# Shaping a helical minibinder against primosomal replication protein N

The target is primosomal replication protein N from Betaproteobacteria: MTPDADAAAERTSGTGGSNRVRLAGRLIERDALRQTPAGIDVIAFRVLHESQAMEAGGQREVRAEVDAVAFEGQARLLAGCGLDTALAVEGFLCARSRRSKRLVLHVTKLEFSEGD

The starting binder has 68 residues: QSLEELMAQFYALAERAEDTFHGDLARAFARILREAVEAGESDEELKMLLRTFIGALELEEMRSAEAQ

Computed backbone of the complex, before any changes:
């Protein structure tokens, strides 16, 4: 059962429809689990998404590698799983920095397809 | 840790981030937090938001320090 707090946070943000991304894929890279000065577990990782989508009336292969970060219990779960684990993540996109064009998905919900 | 302590931690981080690479991120978090308070979210929900925001800002500070 997913925590109600994640659902409440989504409703509270009031912007779930304008900056909410859900992505299914496989874990292809994962940094070591770290802890911030405030004692918050954090892990940076990378998800590979592959699918097919309809675009302009034609089928198109979709391939995306997405940089992501997760915190707390979700970070601890990711630290314990192996590469190539199938998962789905949901969160919001942020630029890495003011001048960067690189995006990072800040994960608020995490689901594993196998081995939960 | 109390809501007041988490609020103080967050705003201190946000102030440090104001003129850095992470200023826009900190401002977005402050807006989300302000909206959640105005919406009457419970203390526990606010604490969860605050810990996520603190973690994200601290991670960026750690990365900036390591790049130096």
């Amino acid at each position: 059962m997913t925590p109600d707090a994640d659902a409440a946070a989504e409703r509270t943000s009031g912007t779930g429809g304008s900056n909410r991304v859900r992505l299914a894929g496989r874990l292809i890279e994962r940094d070591a689990l770290r802890q911030t000065p405030a004692g918050i577990d954090v892990i940076a990782f990378r998800v590979l998404h592959e699918s097919q989508a309809m675009e302009a009336g034609g089928q198109r292969e979709v391939r995306a590698e997405v940089d992501a970060v997760a915190f707390e219990g979700q970070a601890r779960l990711l630290a314990g799983c192996g590469l190539d684990t199938a998962l789905a993540v949901e969160g919001f996109l942020c630029a890495r920095s003011r001048r960067s064009k690189r995006l990072v998905l800040h994960v608020t919900k995490l689901e594993f397809s196998e081995g939960d | 840790q109390s809501l007041e302590e988490l609020m103080a931690q967050f705003y201190a981080l946000a102030e440090r981030a104001e003129d850095t690479f992470h200023g826009d991120l900190a401002r977005a978090f402050a807006r989300i937090l302000r909206e959640a308070v105005e919406a009457g979210e419970s203390d526990e929900e606010l604490k969860m938001l605050l810990r996520t925001f603190i973690g994200a800002l601290e991670l960026e500070e750690m990365r900036s320090a390591e790049a130096q």

The site spans several target strands, which display the nonpolar side chains of Ile40, Val42, Val69, Phe71 and Phe92. Beside them lie a turn at Pro37 and Ala38 and a basic loop carrying Arg96, Ser97 and Arg98.

All structures and binding changes described here are computed predictions, not experimental observations. Each variant is compared with its parent, the best design up to that point.

## The strand surface and its edges

The first variant has histidine in place of Ile32, on binder helix 2, and tyrosine in place of Leu59, on helix 3. The starting binder cannot be placed reliably on the target, so the old residues have no assignable contacts. Predicted binding is stronger, and this variant becomes the parent. Tyr59 rests against the target's Val42, Val69 and Phe71, while His32 only grazes its Thr12. An aromatic ring plausibly suits that nonpolar patch, though the effects of the two replacements cannot be separated.

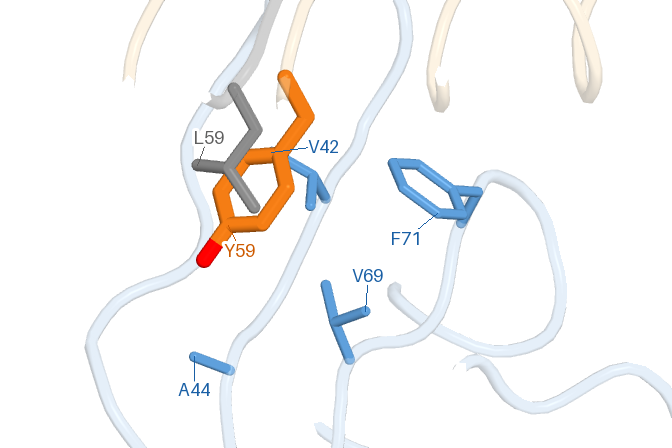
Tyrosine in place of Leu59 near target Val42, Ala44, Val69 and Phe71, with the old side chain gray, the new one orange and target residues blue. In every panel, a dashed line is a polar contact in that particular model; the text counts only contacts that most of the models share.

Next come valine in place of Arg51 and asparagine in place of Tyr59. Arg51 lies against target Ile40 and forms a salt bridge with Glu72, while Tyr59 covers the nonpolar patch. The calculation strongly disfavors the pair. No reliable binding arrangement remains, perhaps because valine cannot pair with a charge and asparagine offers little nonpolar surface.

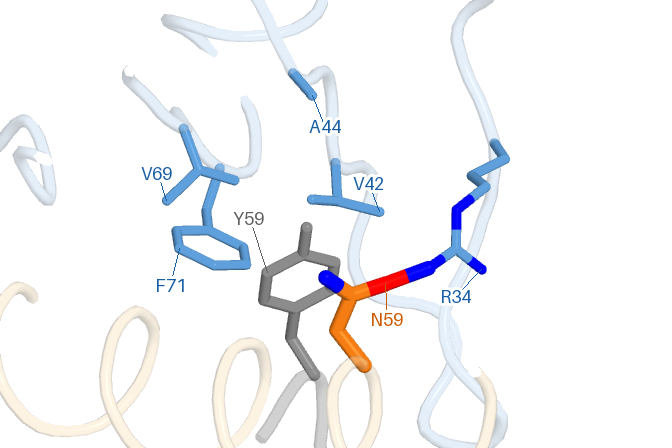
Asparagine in place of Tyr59, with target Val42, Val69 and Phe71.

Another variant combines leucine in place of Phe21, methionine in place of Ile54 and aspartate in place of Met62. In the parent, Phe21 reaches from a loop to target Ser97 and Arg98, Ile54 brushes Ala38 and Ile40, and Met62 covers Thr36 and Pro37. By the model, this variant is far less likely to bind. Its position on the target becomes uncertain. A charge at position 62 may be costly to bury, but any of the replacements could contribute.

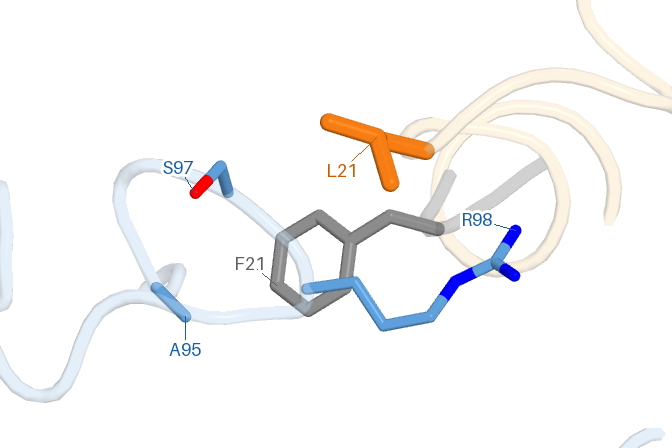
Leucine in place of Phe21, with target Ala95, Ser97 and Arg98.

Threonine in place of Phe29 alters a helix 2 residue that has no consistent contact with the target. The replacement is predicted to stabilize the complex and is carried forward. The binder shifts: its Thr29 and Ala28 meet target Phe92, and its Leu25 meets Cys94 and His106. Meanwhile, binder Phe21 eases away from Arg98, and binder Arg63 loses a hydrogen bond to the Arg96 backbone. The smaller side chain probably lets helix 2 settle against the strands.

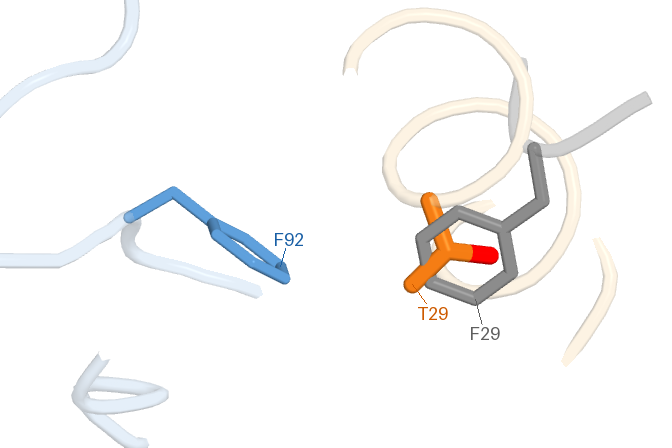
Threonine in place of Phe29, with target Phe92.

Tryptophan in place of Tyr59 enlarges the ring lying on target Val42, Val69 and Phe71. Predicted binding is weaker, so tyrosine stays. Tryptophan keeps those partners and adds target Arg34, so the contacts alone do not explain the result. Its shape may simply fit less comfortably.

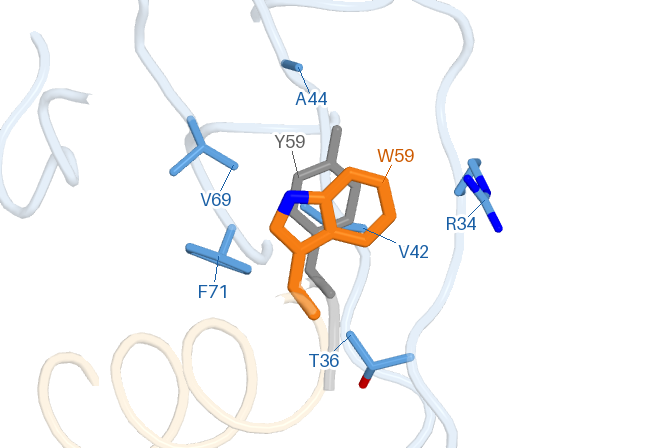
Tryptophan in place of Tyr59, with target Arg34, Val42, Val69 and Phe71.

Glutamine in place of Met62 puts a polar side chain of similar length where methionine meets target Thr36 and Pro37. The change is predicted to destabilize the complex greatly and is dropped. Gln62 retains only Pro37, although binder Glu60 gains contact with target His106. Consistent with the earlier aspartate variant, this spot seems to prefer a nonpolar side chain.

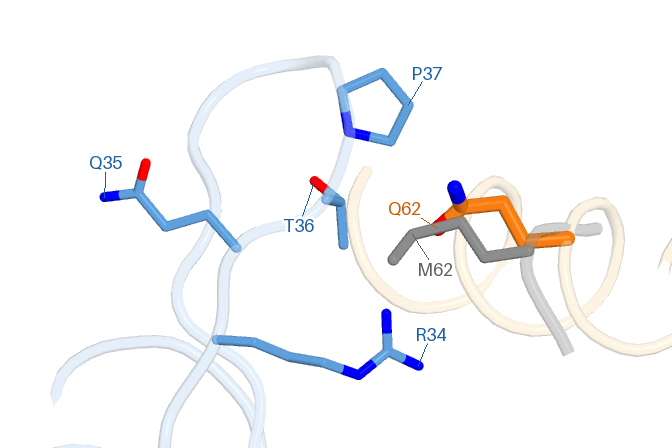
Glutamine in place of Met62, with target Arg34, Gln35, Thr36 and Pro37.

## In and around the basic loop

Glutamate in place of Phe21 exchanges a ring that now only skims target Ser97 and Arg98. The calculation favors this variant, making it the parent. Glu21 lies against Ser97, shares a backbone-to-backbone hydrogen bond with Arg98 and forms a salt bridge with target Arg99. A negative charge probably suits this arginine-rich loop better than a loosely held ring.

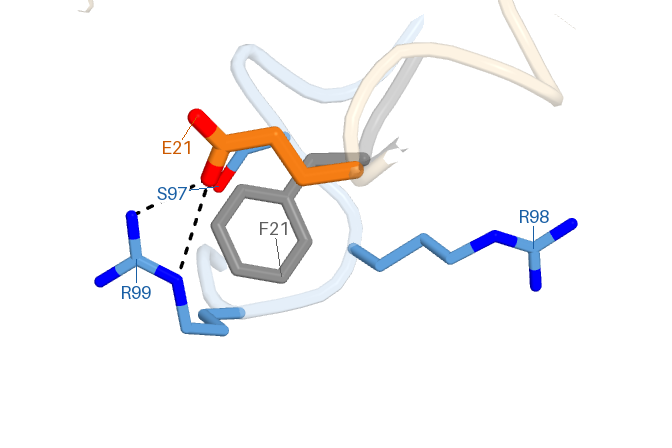
Glutamate in place of Phe21, with target Ser97, Arg98 and Arg99.

The next variant carries glutamate in place of Gln9, serine in place of Arg27 and glycine in place of Ala56. Gln9 grazes target Ala38, Arg27 sits near the similarly charged Arg98, and Ala56 rests on Phe71. Predicted binding is stronger, and all three replacements are kept. Glu9 still grazes Ala38, Ser27 has no regular partner, and Gly56 lightly touches target Phe71 and His106. Binder Asp24 now packs against Arg98 and binder Glu60 pairs with Arg96, while Tyr59 loses its packing with Phe71. Relief of charge repulsion and extra room at position 56 are both plausible reasons, but neither is tested alone.

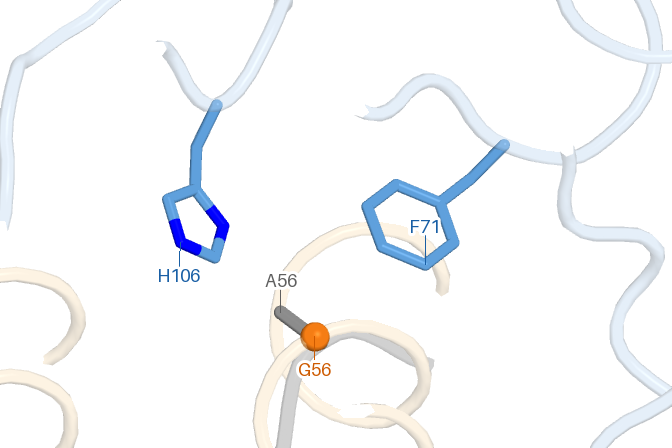
Glycine in place of Ala56, with target Phe71 and His106.

Aspartate in place of His22, glutamine in place of His32 and glutamate in place of Arg63 arrive together. His22 skims target Arg96 and Ser97, His32 rests on Phe92, and Arg63 lies against Arg96 despite their shared charge. The combination is strongly disfavored by the calculation, and the parent stands. Glu63 forms a salt bridge with Arg96, Asp22 brushes Arg98 and Arg99, and Tyr59 regains Phe71. However, Gln32 leaves Phe92, and target Arg98 loses its links to binder Glu21 and Asp24. These losses may outweigh the new charge pair.

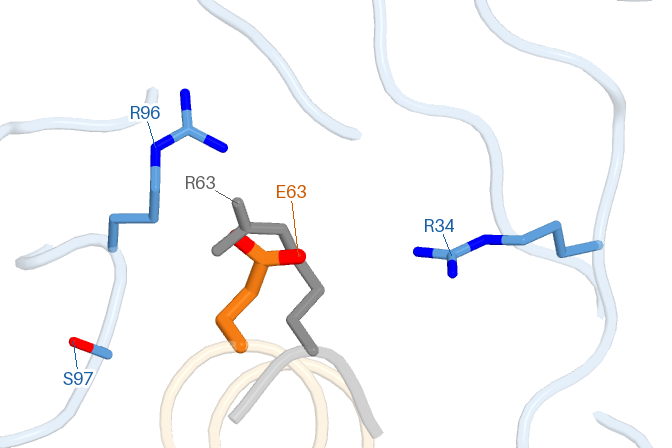
Glutamate in place of Arg63, with target Arg34, Arg96 and Ser97.

Isoleucine in place of Glu18 changes a helix 1 residue whose backbone forms a hydrogen bond with target Arg98. Predicted binding is essentially unchanged, and the parent keeps glutamate. Ile18 makes the same bond, which suggests that the side chain matters little here.

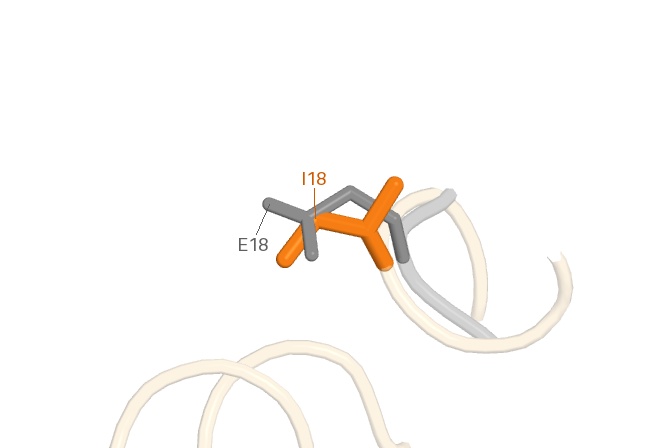
Isoleucine in place of Glu18, with no target residue near enough to draw.

Another combination has aspartate in place of Glu21, leucine in place of Gly23 and serine in place of Glu66. In this parent, Glu21 contacts target Ser97 and the Arg98 backbone, Gly23 just reaches Arg98, and Glu66 forms a salt bridge with Arg34. The model makes binding much less likely, and none is retained. Asp21 keeps the backbone bond but loses Ser97, Leu23 presses against Arg98, and Ser66 has no lasting contact. Shorter reach at 21, reduced backbone freedom at 23 or the missing salt bridge could each matter.

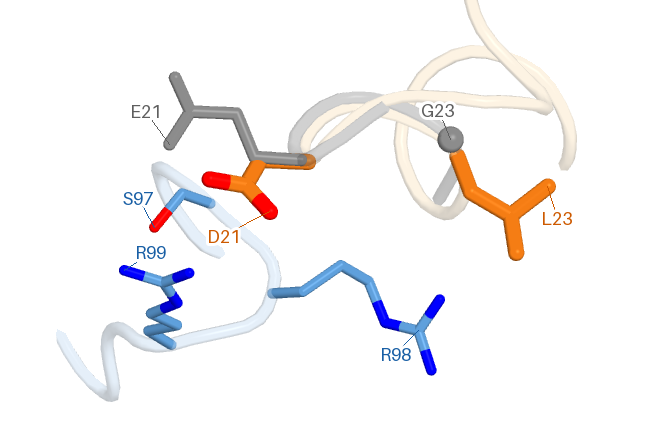
Aspartate in place of Glu21 and leucine in place of Gly23, with target Ser97, Arg98 and Arg99.

Aspartate in place of Arg63 reverses the charge lying against target Arg96. Predicted binding is far weaker, so arginine remains. Asp63 does form a salt bridge with Arg96, but binder Arg31 loses its hydrogen bond to the target's Gly17 backbone, and binder Leu49 leaves Thr108. The local attraction may come at the expense of fit elsewhere.

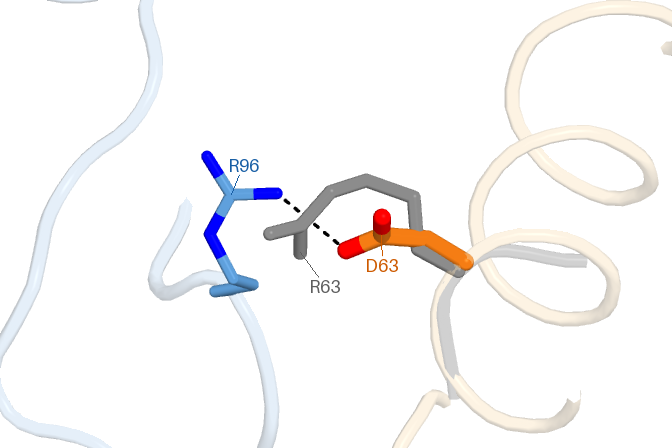
Aspartate in place of Arg63, with target Arg96.

## Along the faces of the helices

One variant brings arginine in place of Glu9, alanine in place of Leu25 and leucine in place of Glu60. Glu9 has only a glancing contact with target Ala38, Leu25 nestles among Phe92, Cys94 and His106, and Glu60 pairs with Arg96. The set is predicted to destabilize the complex severely and is discarded. Arg9 has no steady partner, Ala25 reaches only Cys94, and Leu60 touches Arg96 and His106 without a salt bridge. Binder Ala28 also loses Phe92, although His22 gains Ser97 and Tyr59 regains Phe71. Thinner helix 2 packing and the lost charge pair are both possible causes.

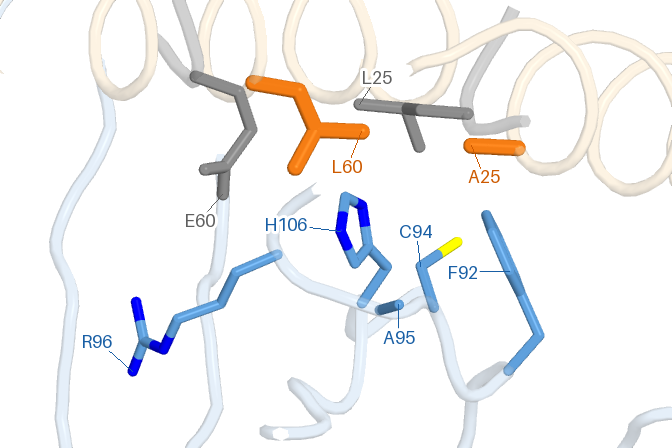
Leucine in place of Glu60 and alanine in place of Leu25, with target Phe92, Cys94, Arg96 and His106.

Leucine in place of Gly56 adds a side chain where the binder lightly touches target Phe71 and His106. The calculation heavily disfavors it, and glycine stays. Leu56 packs against both residues and Phe92, and Tyr59 regains Phe71. Yet binder Thr29, Arg31 and Leu49 lose target Phe92, Gly17 and Thr108, respectively. The leucine probably acts as a wedge, making its own contacts while displacing others.

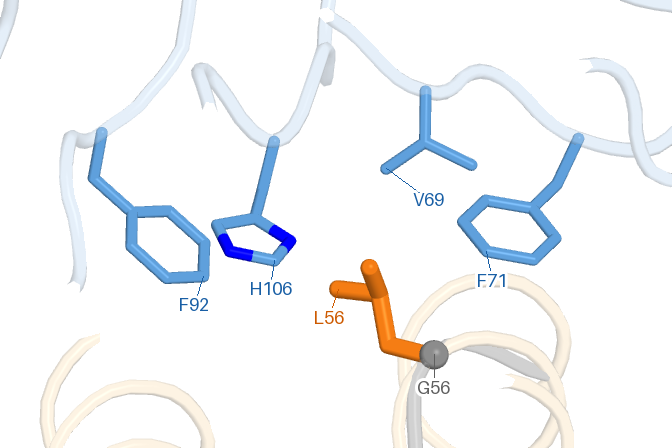
Leucine in place of Gly56, with the parent overlaid on the new pose near target Val69, Phe71, Phe92 and His106.

Proline in place of Arg51 changes the residue that lies on target Ile40 and pairs with Glu72. This variant is less likely to bind, by the model, and is set aside. Pro51 touches Glu72 but loses Ile40 and the salt bridge, while binder Glu35 gains a bridge to target Arg20. Beyond the lost contacts, proline may strain helix 3 because it lacks a backbone amide hydrogen.

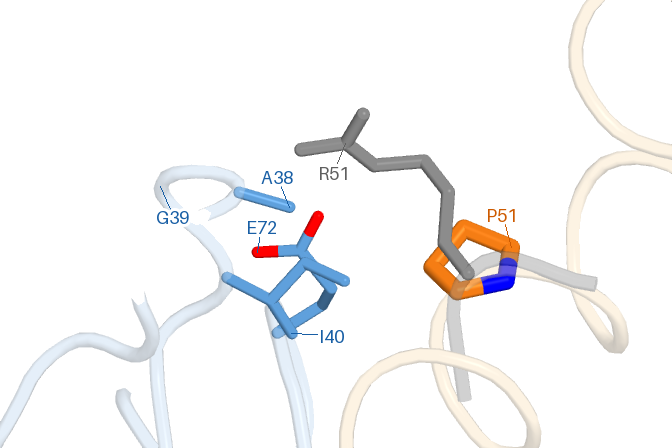
Proline in place of Arg51, with target Ala38, Gly39, Ile40 and Glu72.

Glutamate in place of Arg63, this time alone, again changes the side chain resting on target Arg96. Predicted binding is much weaker, leaving the parent unchanged. Glu63 pairs with target Arg34 instead. Binder His22, Tyr59 and Glu60 gain packing with Ser97, Phe71 and His106, respectively, but Arg31 loses its bond to Gly17. Every variant with an acid at 63 gains a salt bridge and loses contacts elsewhere, suggesting that arginine helps maintain the overall fit.

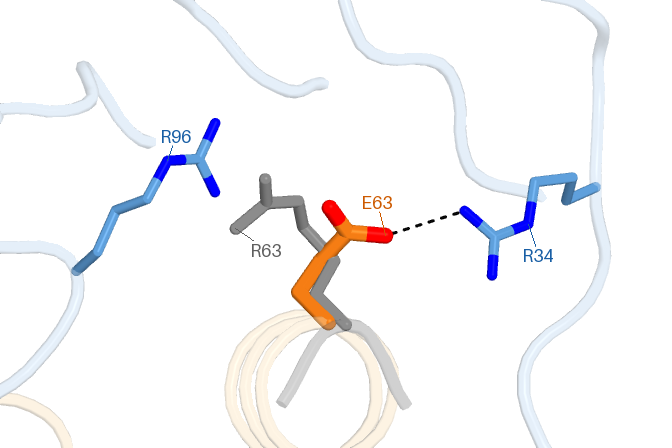
Glutamate in place of Arg63, with target Arg34 and Arg96.

## The whole interface

The best design of the series is: QSLEELMAEFYALAERAEDTEHGDLASATARHLREAVEAGESDEELKMLLRTFIGGLEYEEMRSAEAQ

It differs from the start at Glu9, Glu21, Ser27, Thr29, His32, Gly56 and Tyr59. Its predicted binding is far stronger, and its interface is modelled with confidence.

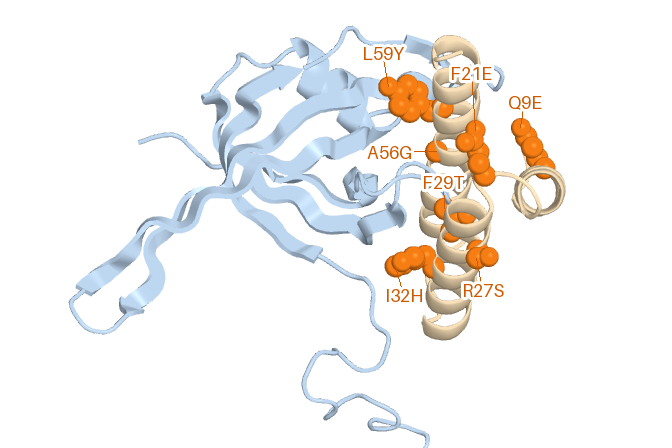
The final complex, with the target pale blue, the binder pale orange and side chains that differ from the start as orange spheres.

The predictions favor a binder whose helices sit close against the target's strands. On helix 3, that means tyrosine at 59 over target Val42 and Val69, nonpolar methionine at 62 against Thr36 and Pro37, and very little bulk at 56. On helix 2, a small residue at 29 joins Leu25, Ala28 and His32 around target Phe92.

Around this core, the favored designs set acidic Glu21, Asp24 and Glu60 against the target's basic loop, Glu66 against its Arg34, and Arg51 against its Glu72. They also keep Arg63, despite the positive charge nearby. The calculations argue against an acid at 63, phenylalanine at 29, leucine at 56, tryptophan at 59, a polar residue at 62 and proline at 51.